Minibinder edits against a xylose isomerase-like enzyme

The target is a xylose isomerase-like enzyme from Methanoregulaceae.

Target sequence: MTSPFFLSTFCCMDRPLDAALETLAPRTGHVEIVADGPHDILADPGVCSCYTCSYSVHAPTSEINIASVSERMRKFSVAVLGDVMAACAAIGARHLVVHPGYAVYEQVRDRSFTSLLRSLDDLSHLQEEHGVRACVENMGSWECCHFRTPTLLPELDSRGLGFALDCGHARLNGNLDAFLATRQCCHVHLHDNGGTNDDHDACGSGTIDFPSLLNLVPSHATLVVETRELVAADRSLTYLSSCKNGTLS

Starting binder: MLNFDGFDDEDIVEFFEEMLQAARYMFPDDPEVLEELEEAFEEYEDTLSEDALERLQQAFAEVFIQP

Computed backbone of the complex, before any changes:
Amino acid sequence: MTSPFFLSTFCCMDRPLDAALETLAPRTGHVEIVADGPHDILADPGVCSCYTCSYSVHAPTSEINIASVSERMRKFSVAVLGDVMAACAAIGARHLVVHPGYAVYEQVRDRSFTSLLRSLDDLSHLQEEHGVRACVENMGSWECCHFRTPTLLPELDSRGLGFALDCGHARLNGNLDAFLATRQCCHVHLHDNGGTNDDHDACGSGTIDFPSLLNLVPSHATLVVETRELVAADRSLTYLSSCKNGTLS
Amino acid sequence: MLNFDGFDDEDIVEFFEEMLQAARYMFPDDPEVLEELEEAFEEYEDTLSEDALERLQQAFAEVFIQP
Repeated sequence: MTSPFFLSTFCCMDRPLDAALETLAPRTGHVEIVADGPHDILADPGVCSCYTCSYSVHAPTSEINIASVSERMRKFSVAVLGDVMAACAAIGARHLVVHPGYAVYEQVRDRSFTSLLRSLDDLSHLQEEHGVRACVENMGSWECCHFRTPTLLPELDSRGLGFALDCGHARLNGNLDAFLATRQCCHVHLHDNGGTNDDHDACGSGTIDFPSLLNLVPSHATLVVETRELVAADRSLTYLSSCKNGTLS
Repeated sequence: MLNFDGFDDEDIVEFFEEMLQAARYMFPDDPEVLEELEEAFEEYEDTLSEDALERLQQAFAEVFIQP
């Protein structure tokens, strides 16, 4: 029986991409690749063609900042995302999840936000060029990050960009209900925590009301289990399936 | 890891200095993580060698891959 849930390769960062896909693809047939470190799809995009499954991609987080006040670094970051989008298109991934970036000093926050808006314009063009939707993710408790509240959503909508709702991040900020009320997400990261740390624990082990969340997210949103451990991913699949009560099984 | 060909050393230093400051926001309760990043950054800043850059990139990747 095919599960509707994607599994993030985040729970398999201890192994290279081919081993991660061998582990995850048989579970649901849907995988979100964290395209960074050992799972860098730019290094060998051919690996994905060896497996029968569908993909989404999470953009690199370790060496880019699309909200950088350095225009050279901002443009470099956007160029990397363009290369990743080309790889997404090659493997048939429809969504690329992108972090909104950060401002490292309070006095440059407004300039950094202006930089972010320019990058959103660039992403709008790139997604049309490659046929891959850029889905910008809400961030968690890290105060340097943009998009910790729903206030960016109009800027995404006006540019035709997607919204990736990370429920764990929103829980840390106490605003999950506010994000859900917008009904704008097309992509959802599912994991749990106790409200203080970004634990990426098994769904149902923490404080998030997943039955309510699953009832409120748009019915066509891509659902991704994004746990730190494989055991937690397996527990999440079992738990979330019981919450859905057969609609997607 | 990304290829910084075409960037001069000052641009690369500026970039990783930005990331180091972001790490202070992200890991305020983990001084060992911050010390390792700071040491790798200082080594690159002092030597500007390719080997130091690779170690710096690896140190930041081990910490910053956070979906």

All structures and binding effects here are computed, not measured.

The first design applies L2I/F7Y/D11E/E50D to the starting binder, the initial reference. Binder L2 touches target E63, F76 and V80, F7 lies against target R72 and F76, D11 pairs with that arginine, and E50 has no steady contact. A quick pass predicts that the edits hurt binding. I2 keeps the leucine's contacts, but target R72 loses Y7, the salt bridge from position 11 and a hydrogen bond to binder G6. A new bridge from binder E14 may not compensate.

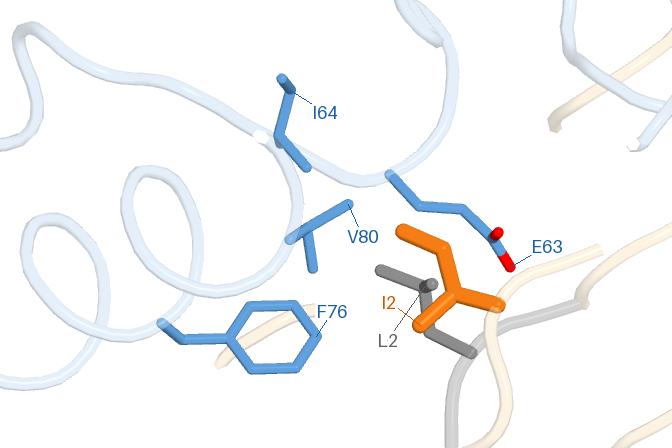
L2I beside target E63, F76 and V80, with the old side chain gray, the new one orange and target residues blue. Dashes in these pictures mark polar contacts in a single prediction; the discussion ignores those that don't recur across predictions.

Next is D11E/E18L. Binder D11 bridges to target R72, while E18 hydrogen-bonds to target S68 and touches V104. On this prediction, the pair would make binding much weaker. No reliable placement emerges, so contacts cannot explain the drop.

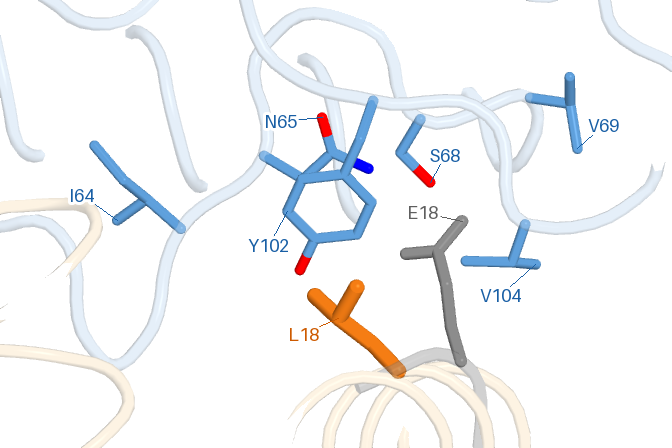
E18L overlaid on the reference pose, near target N65, S68 and V104.

In F15I/F16N/E18T/Q57K, the old F15 rests on target E63 and M73, F16 grazes E63, and E18 and Q57 hydrogen-bond to target S68 and E63 respectively. The set likely disfavors complex formation strongly. Both hydrogen bonds go, and I15 retains only target M73. Loosening several neighboring contacts at once is a plausible cause.

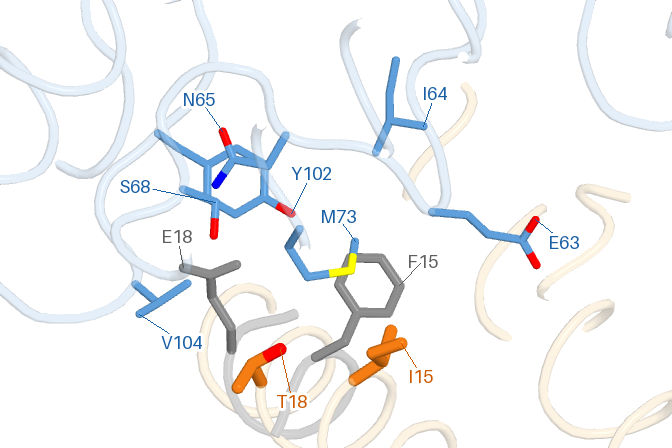
E18T and F15I with target E63, S68, M73 and V104.

L2I/N3S/M19W/A61D changes binder L2 and M19, both against target E63, plus N3 and A61, which skim target F76 and S62 respectively. At first pass, predicted binding suffers badly. The binder finds no dependable pose; a bulky tryptophan might crowd target E63, but no edit is isolated.

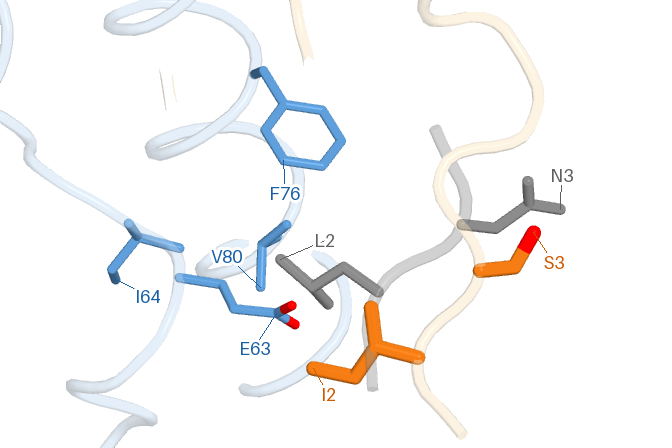
L2I and N3S overlaid on the reference pose, near target E63, F76 and V80.

E18D/Y25R shortens the partner of target S68 and replaces a tyrosine lying on target V104, E143 and C144. As modelled, binding would be about the same, and the reference stays. D18 loses the hydrogen bond, while R25 gains a salt bridge to target E106 and a bond to the A103 backbone, close to the like charge of target R109. Gains and losses may cancel.

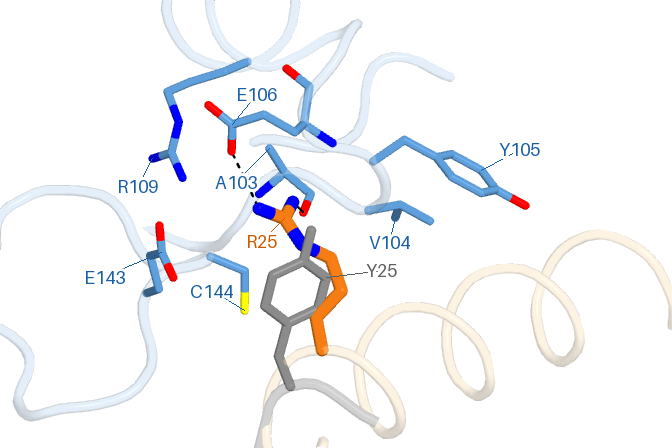
Y25R among target A103, E106, R109 and C144.

In Q21E/L34I/E42Q/E45K, only Q21 starts with steady contacts, to target V104 and Y105; the rest sit on the binder's second helix. Complex formation is likely much less favorable. E21 keeps both neighbors, so contacts explain little. Added negative charge near target E106, or an effect on the binder's fold, could be responsible.

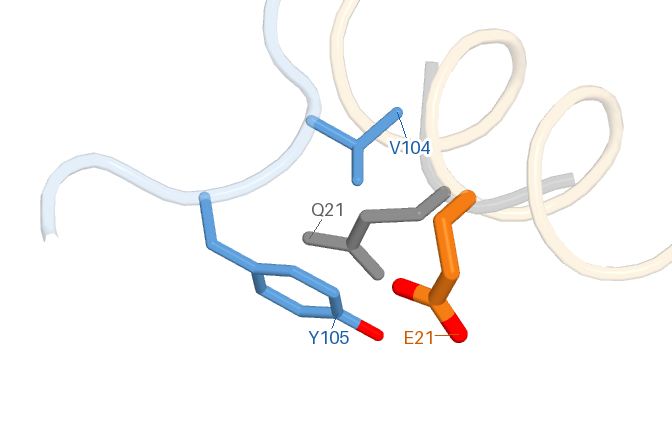
Q21E against target V104 and Y105.

F7Y/D11E/Q21E/P67A alters two partners of target R72, the glutamine on target V104 and Y105, and the terminal proline nestled against target F10, H58 and E226. The quick prediction is a large loss of binding. The R72 contacts survive, but E21 leaves target Y105, and A67 gives up target H58 while gaining a backbone bond to H169. Binder E18 also loses its bond to target S68. These scattered losses may add up.

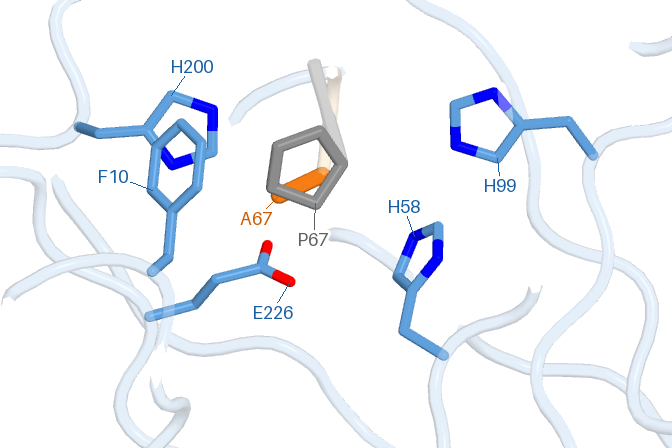
P67A with target F10, H58 and E226.

L2P/F7R/F15S/A22L follows. Binder L2 and F7 cover target F76, F15 meets target E63 and M73, and A22 faces target Y102. By this calculation, binding would be far weaker. The placement is uncertain, though stripping hydrophobic side chains from this face could disturb both fold and interface.

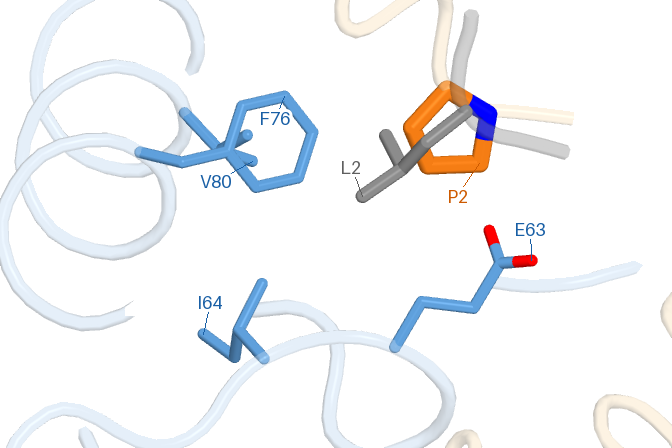
L2P overlaid on the reference pose, near target E63, F76 and V80.

E18V/M26L edits the partner of target S68 and a methionine that touches target Y102 and W142, with a backbone bond to the latter. The pair likely works heavily against complex formation. Both hydrogen bonds vanish, L26 sits on target W142 and C144, and neither it nor binder A22 holds target Y102. Branched side chains may fit here less well than the longer, flexible originals.

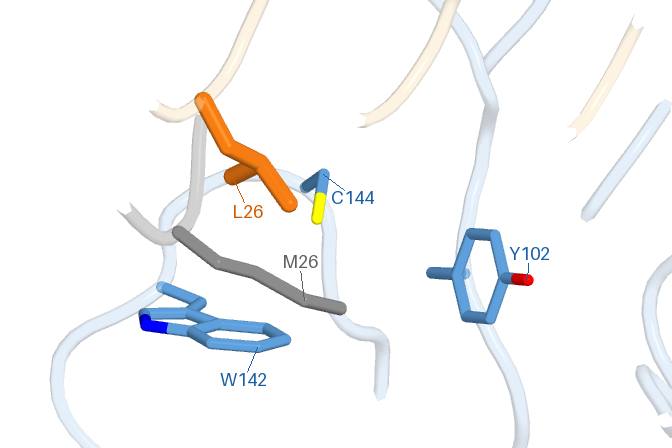
M26L beside target Y102, W142 and C144.

Q21L/P67A replaces the glutamine on target V104 and Y105 and the proline on target F10, H58 and E226. On a quick look, it seems to hurt predicted binding severely. There is no trustworthy pose to inspect. Both designs with P67A fare poorly, suggesting that the rigid ring matters, although neither tests it alone.

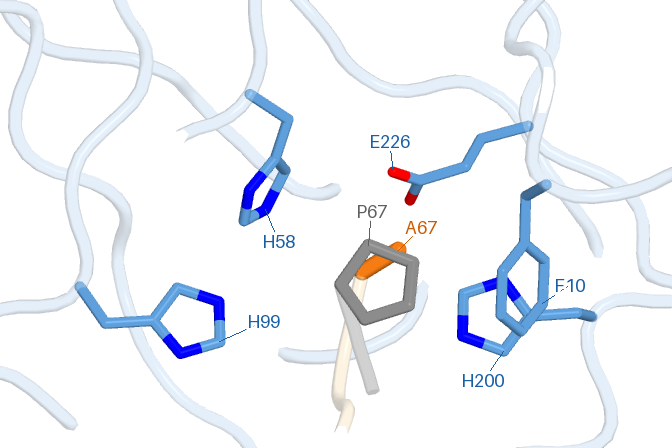
P67A near target F10, H58, H99 and E226.

In M1K/F7T/F64L/I65F, the old M1 brushes target D40 and E63, and F7 covers target R72 and F76. Binder F64 meets target T61 and S62, and I65 meets target M13 and D36. The edits likely disfavor complex formation. F65 additionally reaches target F10 and V34, but T7 and L64 make only glancing contact. Losing two aromatic rings probably outweighs adding one.

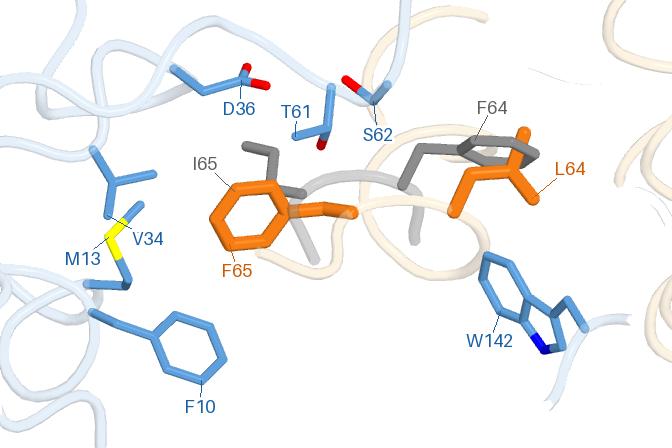
I65F and F64L with target F10, M13, V34, D36, T61 and S62.

M1F/L2I/F7Y/Y25R changes the loosely engaged first residue, two partners of target F76, and the tyrosine on target V104, E143 and C144. A quick pass predicts that it helps binding, and it becomes the reference. F1 settles on target G37 and makes a backbone bond to D40, I2 and Y7 keep target F76, and R25 again engages target A103 and E106. M1F, the only previously untried edit, is a tempting explanation, but the combination may matter.

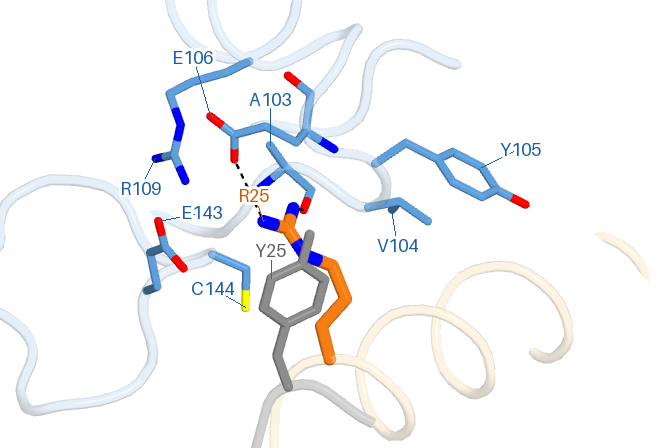
Y25R with target A103, E106, R109 and C144.

E18N/I65Y is made on this new reference, where E18 hydrogen-bonds to target N65 and S68, and binder I65 touches target M13 and D36. On this prediction, binding would be much weaker. Y65 adds a bond to the target V34 backbone, but N18 loses both hydrogen bonds, and binder I2, F4 and F15 each shed a contact. Asparagine may be too short, or the tyrosine may shift the binder.

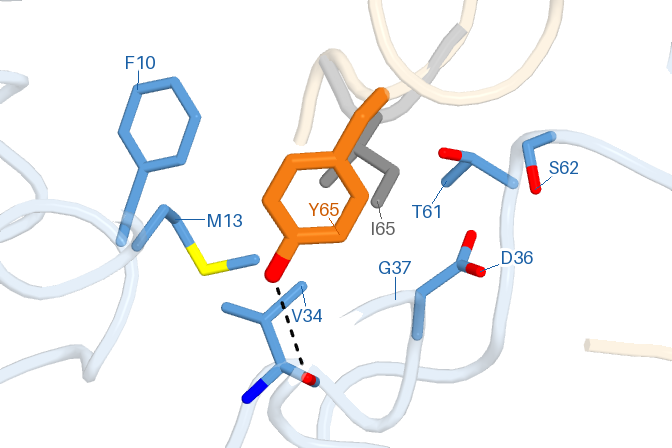
I65Y beside target M13, V34 and D36.

Y7F/D11E/R25Q/F64H alters the rings on target F76 and S62 and the salt bridges to target R72 and E106. Complex formation is likely far less favorable. No convincing pose results, leaving the cause open, though every design containing D11E has fallen behind its reference.

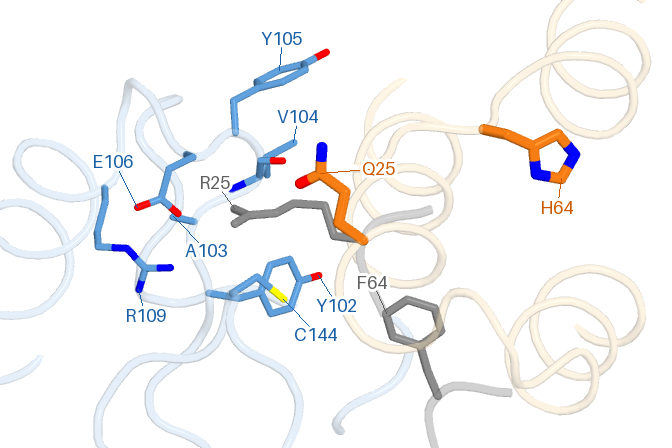
R25Q and F64H overlaid on the reference pose, with target A103, E106 and R109.

F4Y/A22G edits a loop residue lying on target F76 and a first-helix residue facing target Y102. At first pass, predicted binding improves, and both edits join the reference. Y4 keeps target F76 and hydrogen-bonds to E63, which loses its backbone bond to binder I2. G22 hardly meets the target, while binder R25 gains target V104. The added hydroxyl may help, as may the room glycine leaves; their effects are not separated.

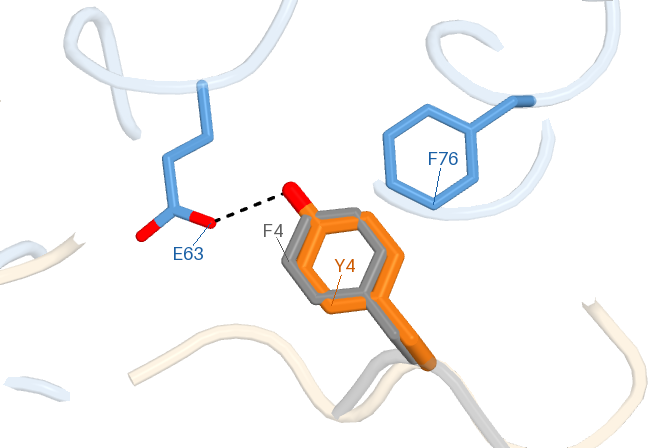
F4Y with target E63 and F76.

In E18L/Q21L, the old E18 hydrogen-bonds to target N65 and S68, and Q21 to the target V104 backbone. As computed, binding would be little different, so the edits are not kept. L18 touches target M73, L21 stays on target V104 and Y105, and binder E14 bonds to target S70. These contacts may offset the lost bonds.

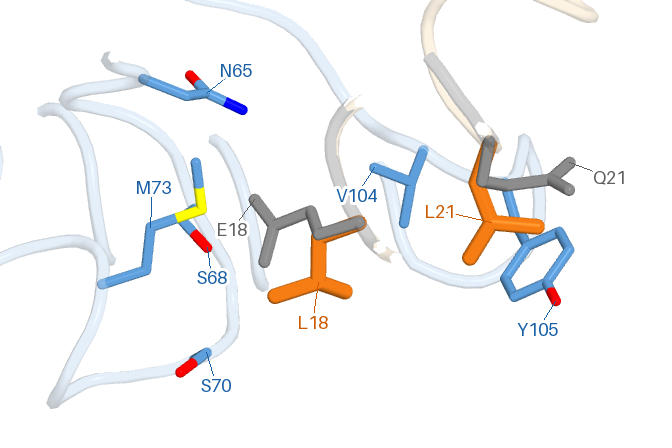
E18L and Q21L among target N65, S68, M73, V104 and Y105.

The best design overall carries M1F/L2I/F4Y/F7Y/A22G/Y25R. It is predicted to bind far better than the start, with a confidently modelled interface.

Final binder: FINYDGYDDEDIVEFFEEMLQGARRMFPDDPEVLEELEEAFEEYEDTLSEDALERLQQAFAEVFIQP

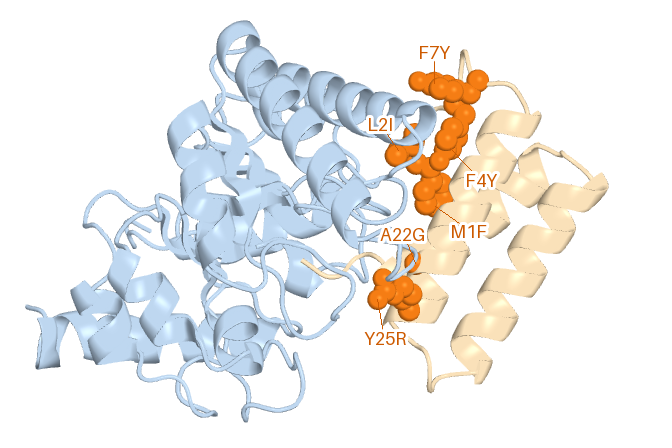
The final complex, with the target pale blue, the binder pale orange and side chains that differ from the start as orange spheres.

The predictions favor hydrophobic and aromatic cover for target M73, F76 and V80, supplied by binder I2, Y4, Y7, F15 and M19. Polar partners surround it: binder D11 for target R72, and Y4 and Q57 for target E63. Binder R25 suits target E106, and flexible M26 spans target Y102 and W142. At the binder's ends, the favored residues are F1, an aromatic F64, a compact I65 and P67 against target F10, H58 and E226.

Binder E18 and Q21 provide hydrogen bonds, though paired leucines are tolerated in the design with Y4 and G22. The predictions argue against small or polar replacements for the rings at binder positions 7 and 15, glutamate at 11 or 21, and loss of F64 or P67. Every edit comes in company, so these preferences are inferred from combinations.